User: The target is a zinc ribbon domain-containing protein from Vibrio.

Target sequence: MHSKIQFRNQTQSLAELHDALTGAALDESLGLYQCHNCMVHYHTESYQALQADNNGQCVACSSSAIKSVQ

Starting nanobody, numbered sequentially: QVQLQESGGGLVQAGGSLRLSCTVSGRSIKFSLMGWFRQAAGKGREFVAAMNGFNGRTYHTDSVKGRFTISKDSAKNTMYLQMNSLKPEDTAVYYCAHTGYYFYVDDESEYPNWGQGTQVTVSS

Computed backbone of the complex, before any changes:
Amino acid sequence: MHSKIQFRNQTQSLAELHDALTGAALDESLGLYQCHNCMVHYHTESYQALQADNNGQCVACSSSAIKSVQ
Amino acid sequence: QVQLQESGGGLVQAGGSLRLSCTVSGRSIKFSLMGWFRQAAGKGREFVAAMNGFNGRTYHTDSVKGRFTISKDSAKNTMYLQMNSLKPEDTAVYYCAHTGYYFYVDDESEYPNWGQGTQVTVSS
């Protein structure tokens, strides 16, 4: 089980965030997407599952505004 | 408007078994974190177990490991808690809980959606 990581500063690193669907620590090598409504992140596999089976909607806020992070 | 309905609670003798169900409407459990919490009379609500509906990963509090098993039936959009080797200290109202995203499985504040609870009473 991964602990939730919080910064007191305004800046957060990707290594301290998790895929909102799977709970896995974010790893840019797995591809990265972000919901632009609520700012949660997804690896490519999670994004693809949402597209196939959740009408492209974010699990946290139901927005369809999930975009690749280049 | 996620709605949760627990069932399967009741009275059982120590050492016995009971299976709780939580049926979810308004959202697929495939894309959900589902949890079980319990509240004994006069105590705070405590985490029991959780399951990530997407990848099947499960979590259990130490006092129930090896005795309780969490599972799902995706076709029925239902989560189950199989409770074996029940003890009087397992007596509580059991609540299922749902969230659409995953951070702290054992933190009740992370779950916006709750069922009404089902009573489990374990007699000596």
């Amino acid at each position: 089980m991964h602990s939730k990581i919080q910064f007191r500063n305004q800046t957060q690193s990707l290594a301290e965030l998790h895929d909102a669907l799977t709970g896995a620590a974010l790893d840019e090598s797995l591809g990265l997407y972000q919901c632009h409504n609520c700012m949660v992140h997804y690896h490519t596999e999670s994004y693809q599952a949402l597209q196939a089976d959740n009408n492209g909607q974010c699990v946290a806020c139901s927005s369809s505004a999930i975009k690749s992070v280049q | 408007q996620v709605q949760l309905q627990e069932s399967g609670g009741g009275l059982v003798q120590a050492g016995g078994s009971l299976r709780l169900s939580c049926t979810v409407s308004g959202r697929s459990i495939k894309f959900s974190l589902m949890g079980w919490f319990r509240q004994a009379a006069g105590k705070g609500r405590e985490f029991v177990a959780a399951m990530n509906g997407f990848n099947g990963r499960t979590y259990h509090t130490d006092s129930v490991k090896g005795r309780f098993t969490i599972s799902k039936d995706s076709a029925k959009n239902t989560m189950y808690l199989q409770m074996n080797s029940l003890k009087p200290e397992d007596t509580a109202v059991y609540y299922c809980a749902h969230t659409g995203y995953y951070f702290y499985v054992d933190d009740e504040s992370e779950y916006p959606n709750w069922g009404q609870g089902t009573q489990v009473t374990v007699s000596s």

Nothing here is measured: structures and binding outcomes alike are computed predictions.

What does the first step, Phe54Arg + Gly100Ala, do to the binder?

Advisor: These residues, in CDR2 and CDR3 respectively, have no assignable contacts because the starting nanobody cannot be placed reliably on the target. The pair ranks lower and is dropped. Placement stays uncertain, and neither replacement can be blamed alone.

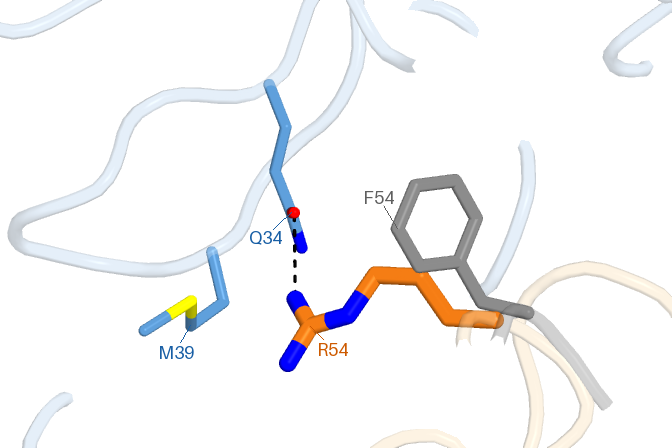
Phe54Arg, with the old binder overlaid on the new pose: old side chain gray, new one orange, target Gln34 and Met39 blue. These views use one predicted model apiece and draw its polar contacts as dashes; some don't hold up in repeat predictions, and the text doesn't count them.

User: What about Phe31Trp in CDR1?

Advisor: Phe31 has no dependable partners in the starting design. The ranking is about the same, and the variant is still not reliably docked, so the parent sequence stays.

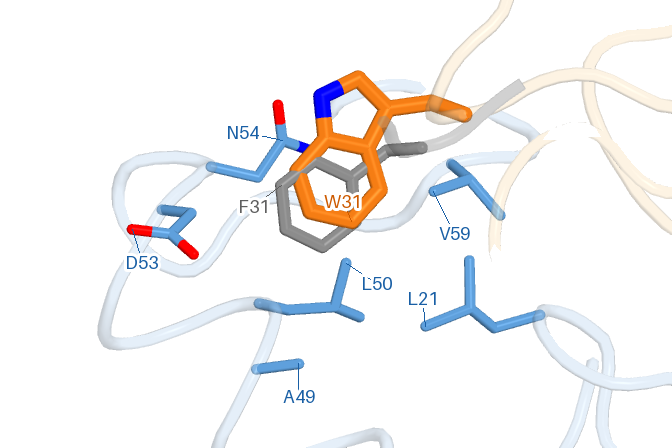
Phe31Trp with target Leu21, Leu50, Asp53 and Val59.

User: And Tyr104Asp in CDR3?

Advisor: Tyr104's contacts are likewise unresolved. Predicted binding hardly changes, and the replacement is not kept. The aspartate finds no lasting partner.

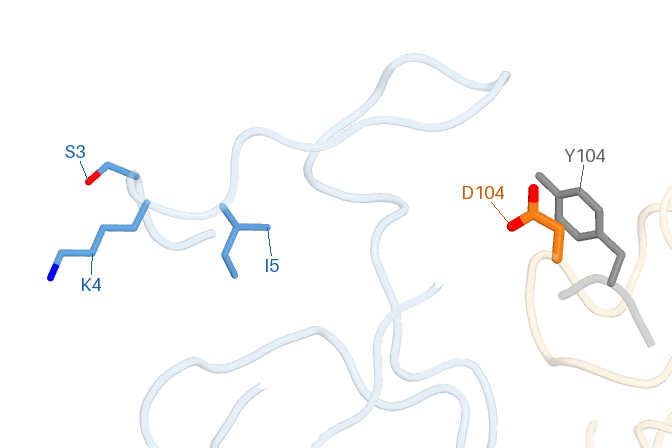
Tyr104Asp with target Ser3, Lys4 and Ile5.

User: How does Tyr102Ala fare?

Advisor: This CDR3 tyrosine also lacks defined contacts. The variant ranks higher and becomes the parent sequence. A pose emerges in which Ala102 just grazes target Phe7, so removing an obstructive ring may matter more than anything alanine adds.

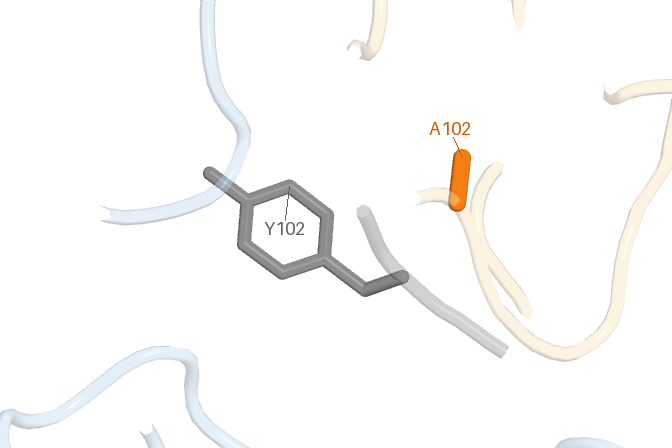
Tyr102Ala, with the old binder overlaid on the new pose.

User: What happens with Leu33Phe?

Advisor: Leu33, in CDR1, rests against target Phe7. The calculation disfavors the replacement, so leucine stays. Phe33 makes no stable contact, and binder Asp106 loses its hydrogen bond to the backbone of target Lys4. The larger, rigid ring probably fits this spot less well.

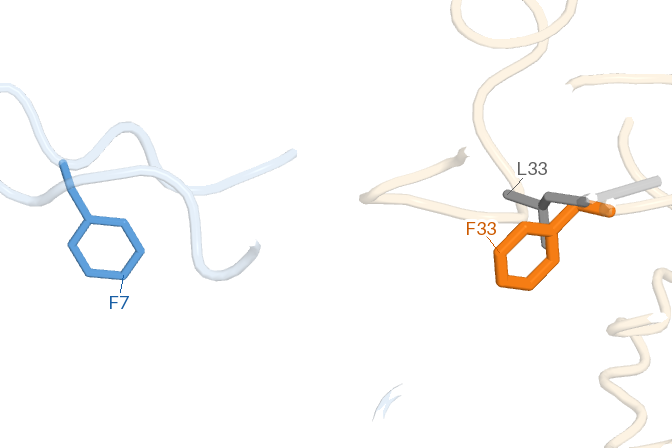
Leu33Phe with target Phe7.

User: And Tyr101Glu?

Advisor: Tyr101, in CDR3, lies against target Ala20 and Ala60. The variant is a far poorer predicted binder and is discarded. It no longer docks reliably, plausibly because a charged carboxylate cannot stand in for a broad ring on nonpolar surface.

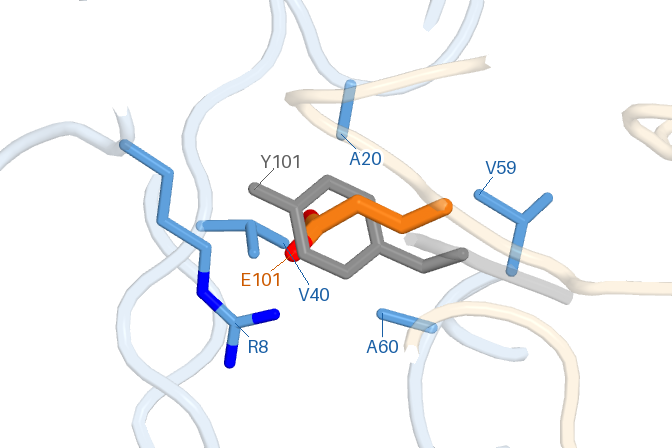
Tyr101Glu with target Ala20, Val40 and Ala60.

User: What does Tyr104Arg do?

Advisor: In the parent sequence, Tyr104 now leans on target Lys4 and Gln6. Arginine is favored by the calculation and carried forward. It has no persistent contact itself, but the nanobody repositions: binder Phe47 and Tyr59 leave target Ile5, and binder Phe103 loses a backbone hydrogen bond with target Phe7. These losses do not explain the gain, though the new orientation may fit better overall.

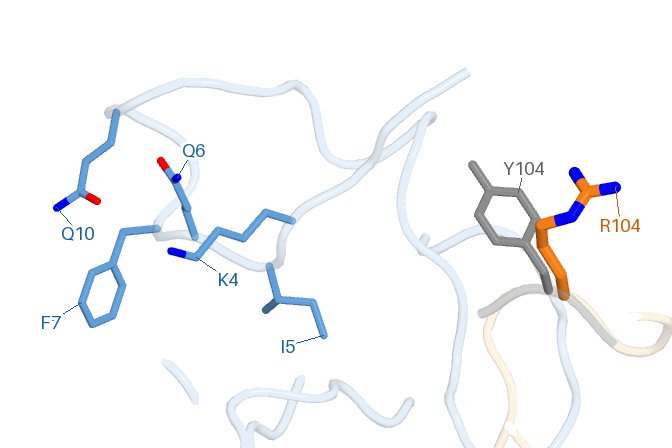
Tyr104Arg with target Lys4, Ile5, Gln6 and Phe7.

User: How about Arg27Val + Phe31Glu, both in CDR1?

Advisor: Arg27 hydrogen-bonds to the backbone of target Val59, while Phe31 nestles among target Leu21, Ala49, Leu50, Asp53, Asn54 and Val59. This step ranks far lower and is dropped. No reliable pose remains. Valine cannot make arginine's hydrogen bond, and glutamate brings negative charge to a largely hydrophobic patch beside an aspartate; either could be responsible.

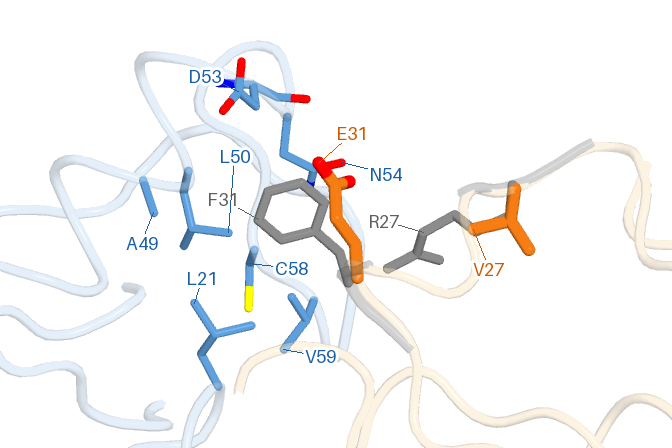
Arg27Val + Phe31Glu, overlaid on the earlier pose, with target Leu21, Leu50, Asp53 and Val59.

User: And Gly100Val?

Advisor: Gly100 only brushes target Val59. The variant is predicted to bind much worse, so glycine stays. Docking becomes uncertain, suggesting that a branched side chain crowds the site or distorts CDR3.

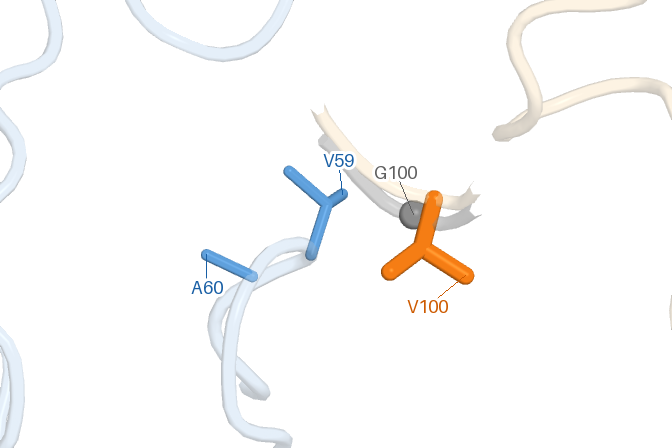
Gly100Val with target Val59 and Ala60.

User: What about Gly100Ala by itself?

Advisor: Starting from the same light contact with target Val59, this too ranks far lower and is set aside. Alanine still skims Val59, but the pose moves: binder Tyr101 gains contact with that valine while binder Arg27 loses its hydrogen bond to it. Even a methyl group seems to disturb the fit.

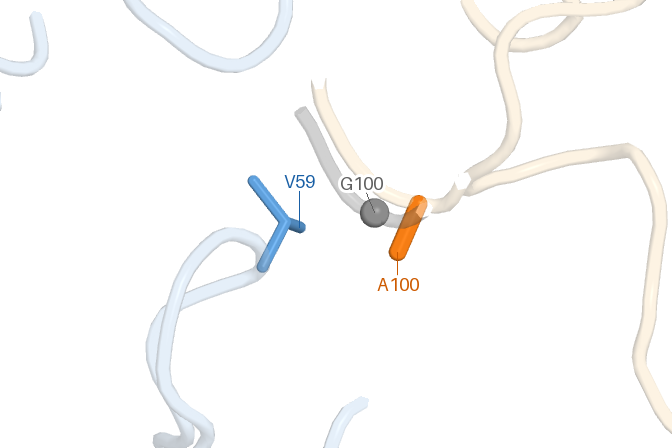
Gly100Ala with target Val59.

User: What comes of Lys30Arg + Phe31Trp?

Advisor: In CDR1, Lys30 forms a salt bridge with target Asp53, and Phe31 occupies the patch around target Leu21, Leu50 and Val59. The pair is predicted to bind better and enters the parent sequence.

Arg30 keeps the salt bridge and also lies against Asp53. Trp31 retains the old ring's partners except Ala49, and binder Arg57 gains a hydrogen bond to the backbone of target Gly23. The broader side chains may cover the surface more fully. Neither earns sole credit, since Phe31Trp alone appears only in the starting background, where it makes little difference.

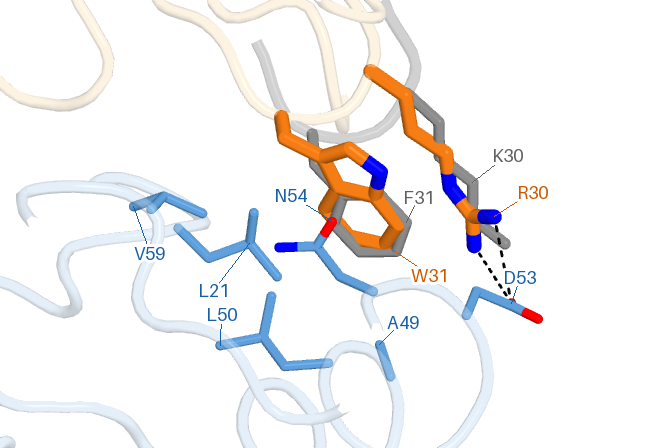
Lys30Arg + Phe31Trp with target Leu21, Leu50, Asp53 and Val59.

User: And Phe103Gly?

Advisor: Phe103, in CDR3, sits against target Arg8. The calculation strongly disfavors glycine, so the ring stays. In the variant that contact disappears and the nanobody shifts, gaining a backbone hydrogen bond between its Ala102 and target Ala20 but losing the one from its Arg57 to target Gly23. An aromatic face suits arginine's flat, charged end, so the ring may steady the loop.

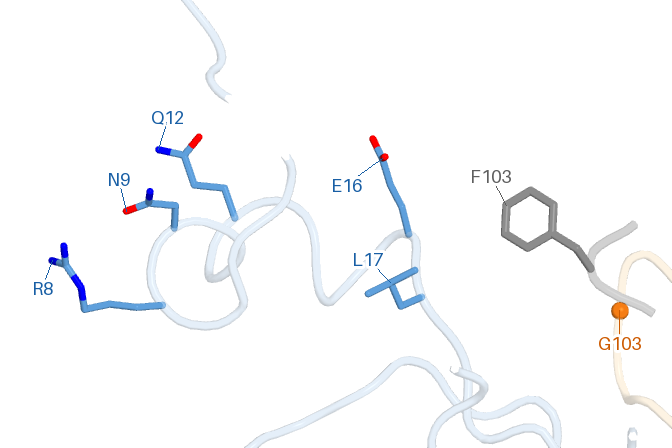
Phe103Gly with target Arg8, Gln12 and Glu16.

User: How does Gly100Thr do?

Advisor: Gly100 now lightly contacts target Ala20, Val59 and Ala60. Threonine gives a much poorer predicted binder and is not kept. It hydrogen-bonds to the backbone of Val59, while binder Arg27 loses its own bond there, apparently a poor exchange.

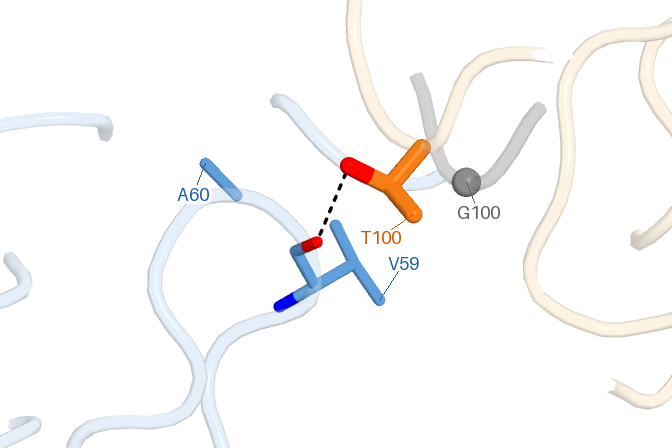
Gly100Thr with target Val59 and Ala60.

User: What about Phe54Tyr?

Advisor: Phe54, in CDR2, covers target Leu21, Thr22 and Ala49. The variant ranks about level with the parent sequence, which is retained. Tyrosine has the same partners, suggesting that the ring does the work and the hydroxyl adds little.

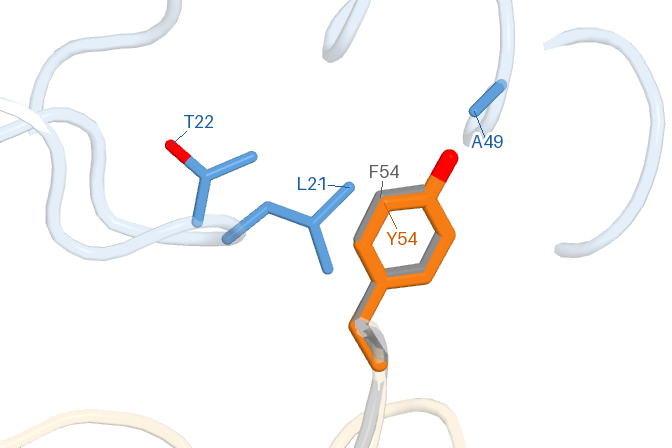
Phe54Tyr with target Leu21, Thr22 and Ala49.

User: And Glu110Phe?

Advisor: Glu110, in CDR3, has no consistent contact with the target. Predicted binding is far worse, so glutamate stays. Phe110 finds no partner either, yet the pose changes: binder Ala102 gains a backbone hydrogen bond with target Ala20, and binder Arg57 loses its bond to target Gly23. Direct contacts do not explain this; an effect on loop shape is possible.

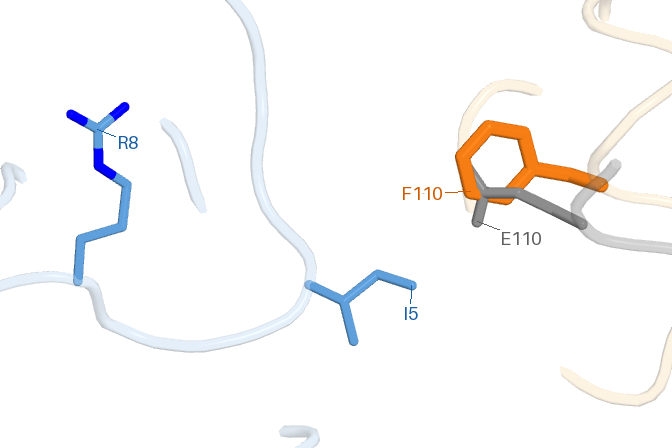
Glu110Phe with target Ile5 and Arg8.

User: What does Arg30Tyr + Gly100Ile do?

Advisor: Arg30 pairs with target Asp53, and Gly100 grazes target Ala20, Val59 and Ala60. This step is heavily disfavored by the calculation and dropped. The nanobody can no longer be placed with confidence. Losing the salt bridge and adding bulk at binder position 100 could both contribute.

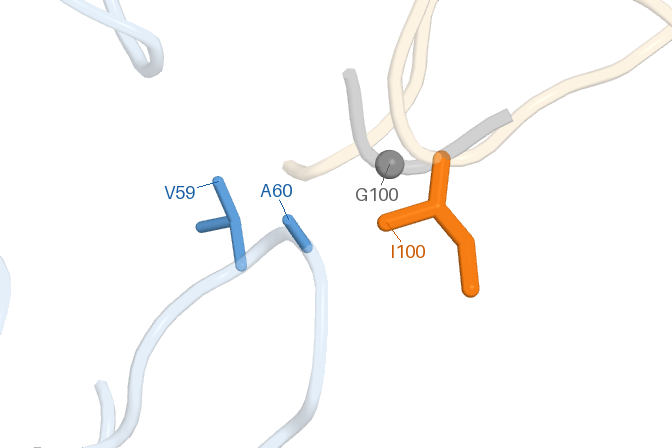
Gly100Ile with target Val59 and Ala60.

User: And Gly100His?

Advisor: Glycine again starts with only those glancing contacts. Histidine ranks far lower, leaving the parent sequence unchanged. It presses on target Val59 and hydrogen-bonds to its backbone, but binder Arg27 loses its bond there. As with threonine, new contacts seem unable to repay the disruption a side chain causes here.

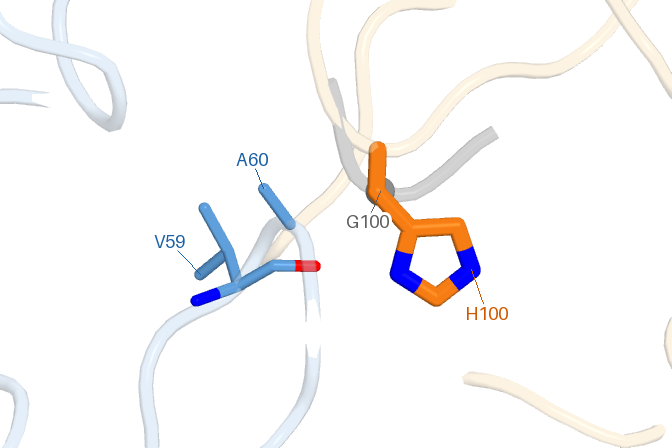
Gly100His with target Val59 and Ala60.

User: Which design comes out best overall?

Advisor: The one carrying Lys30Arg + Phe31Trp + Tyr102Ala + Tyr104Arg. It ranks far higher than the start, and its interface is predicted with moderate confidence.

Final sequence: QVQLQESGGGLVQAGGSLRLSCTVSGRSIRWSLMGWFRQAAGKGREFVAAMNGFNGRTYHTDSVKGRFTISKDSAKNTMYLQMNSLKPEDTAVYYCAHTGYAFRVDDESEYPNWGQGTQVTVSS

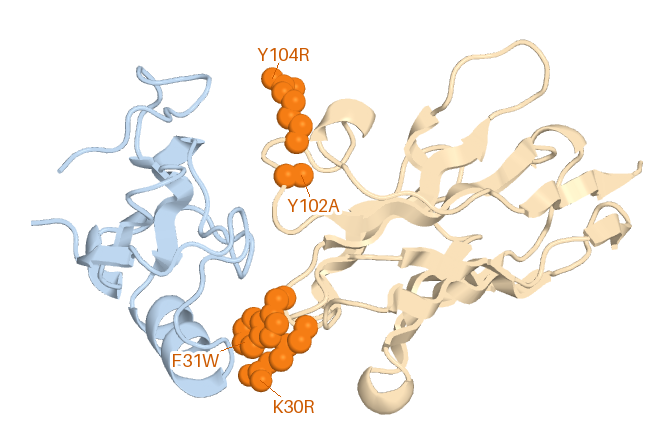
The final complex, with the target pale blue, the binder pale orange and side chains that differ from the start as orange spheres.

User: What does this target want from a binder?

Advisor: In CDR1, the predictions favor a large aromatic at position 31 on target Leu21, Leu50 and Val59, a positive residue at 30 facing target Asp53, and Arg27 reaching the backbone of target Val59. Those preferences rest largely on paired replacements.

In CDR2, phenylalanine or tyrosine serves at 54. Binder Asn52, Asn55 and Arg57 are modelled hydrogen-bonding to the backbone of target Leu21, Thr22 and Gly23 respectively, though no step varies them.

In CDR3, the predictions favor glycine at 100, Tyr101 against target Ala20, Val40 and Ala60, and Phe103 against target Arg8. Alanine at 102 and arginine at 104 are preferred to tyrosine, probably for indirect reasons.

The changes to avoid, by these predictions, are adding a side chain at binder position 100, trading the ring at 101 for an acid, removing the ring at 103, and putting phenylalanine at 33 or 110.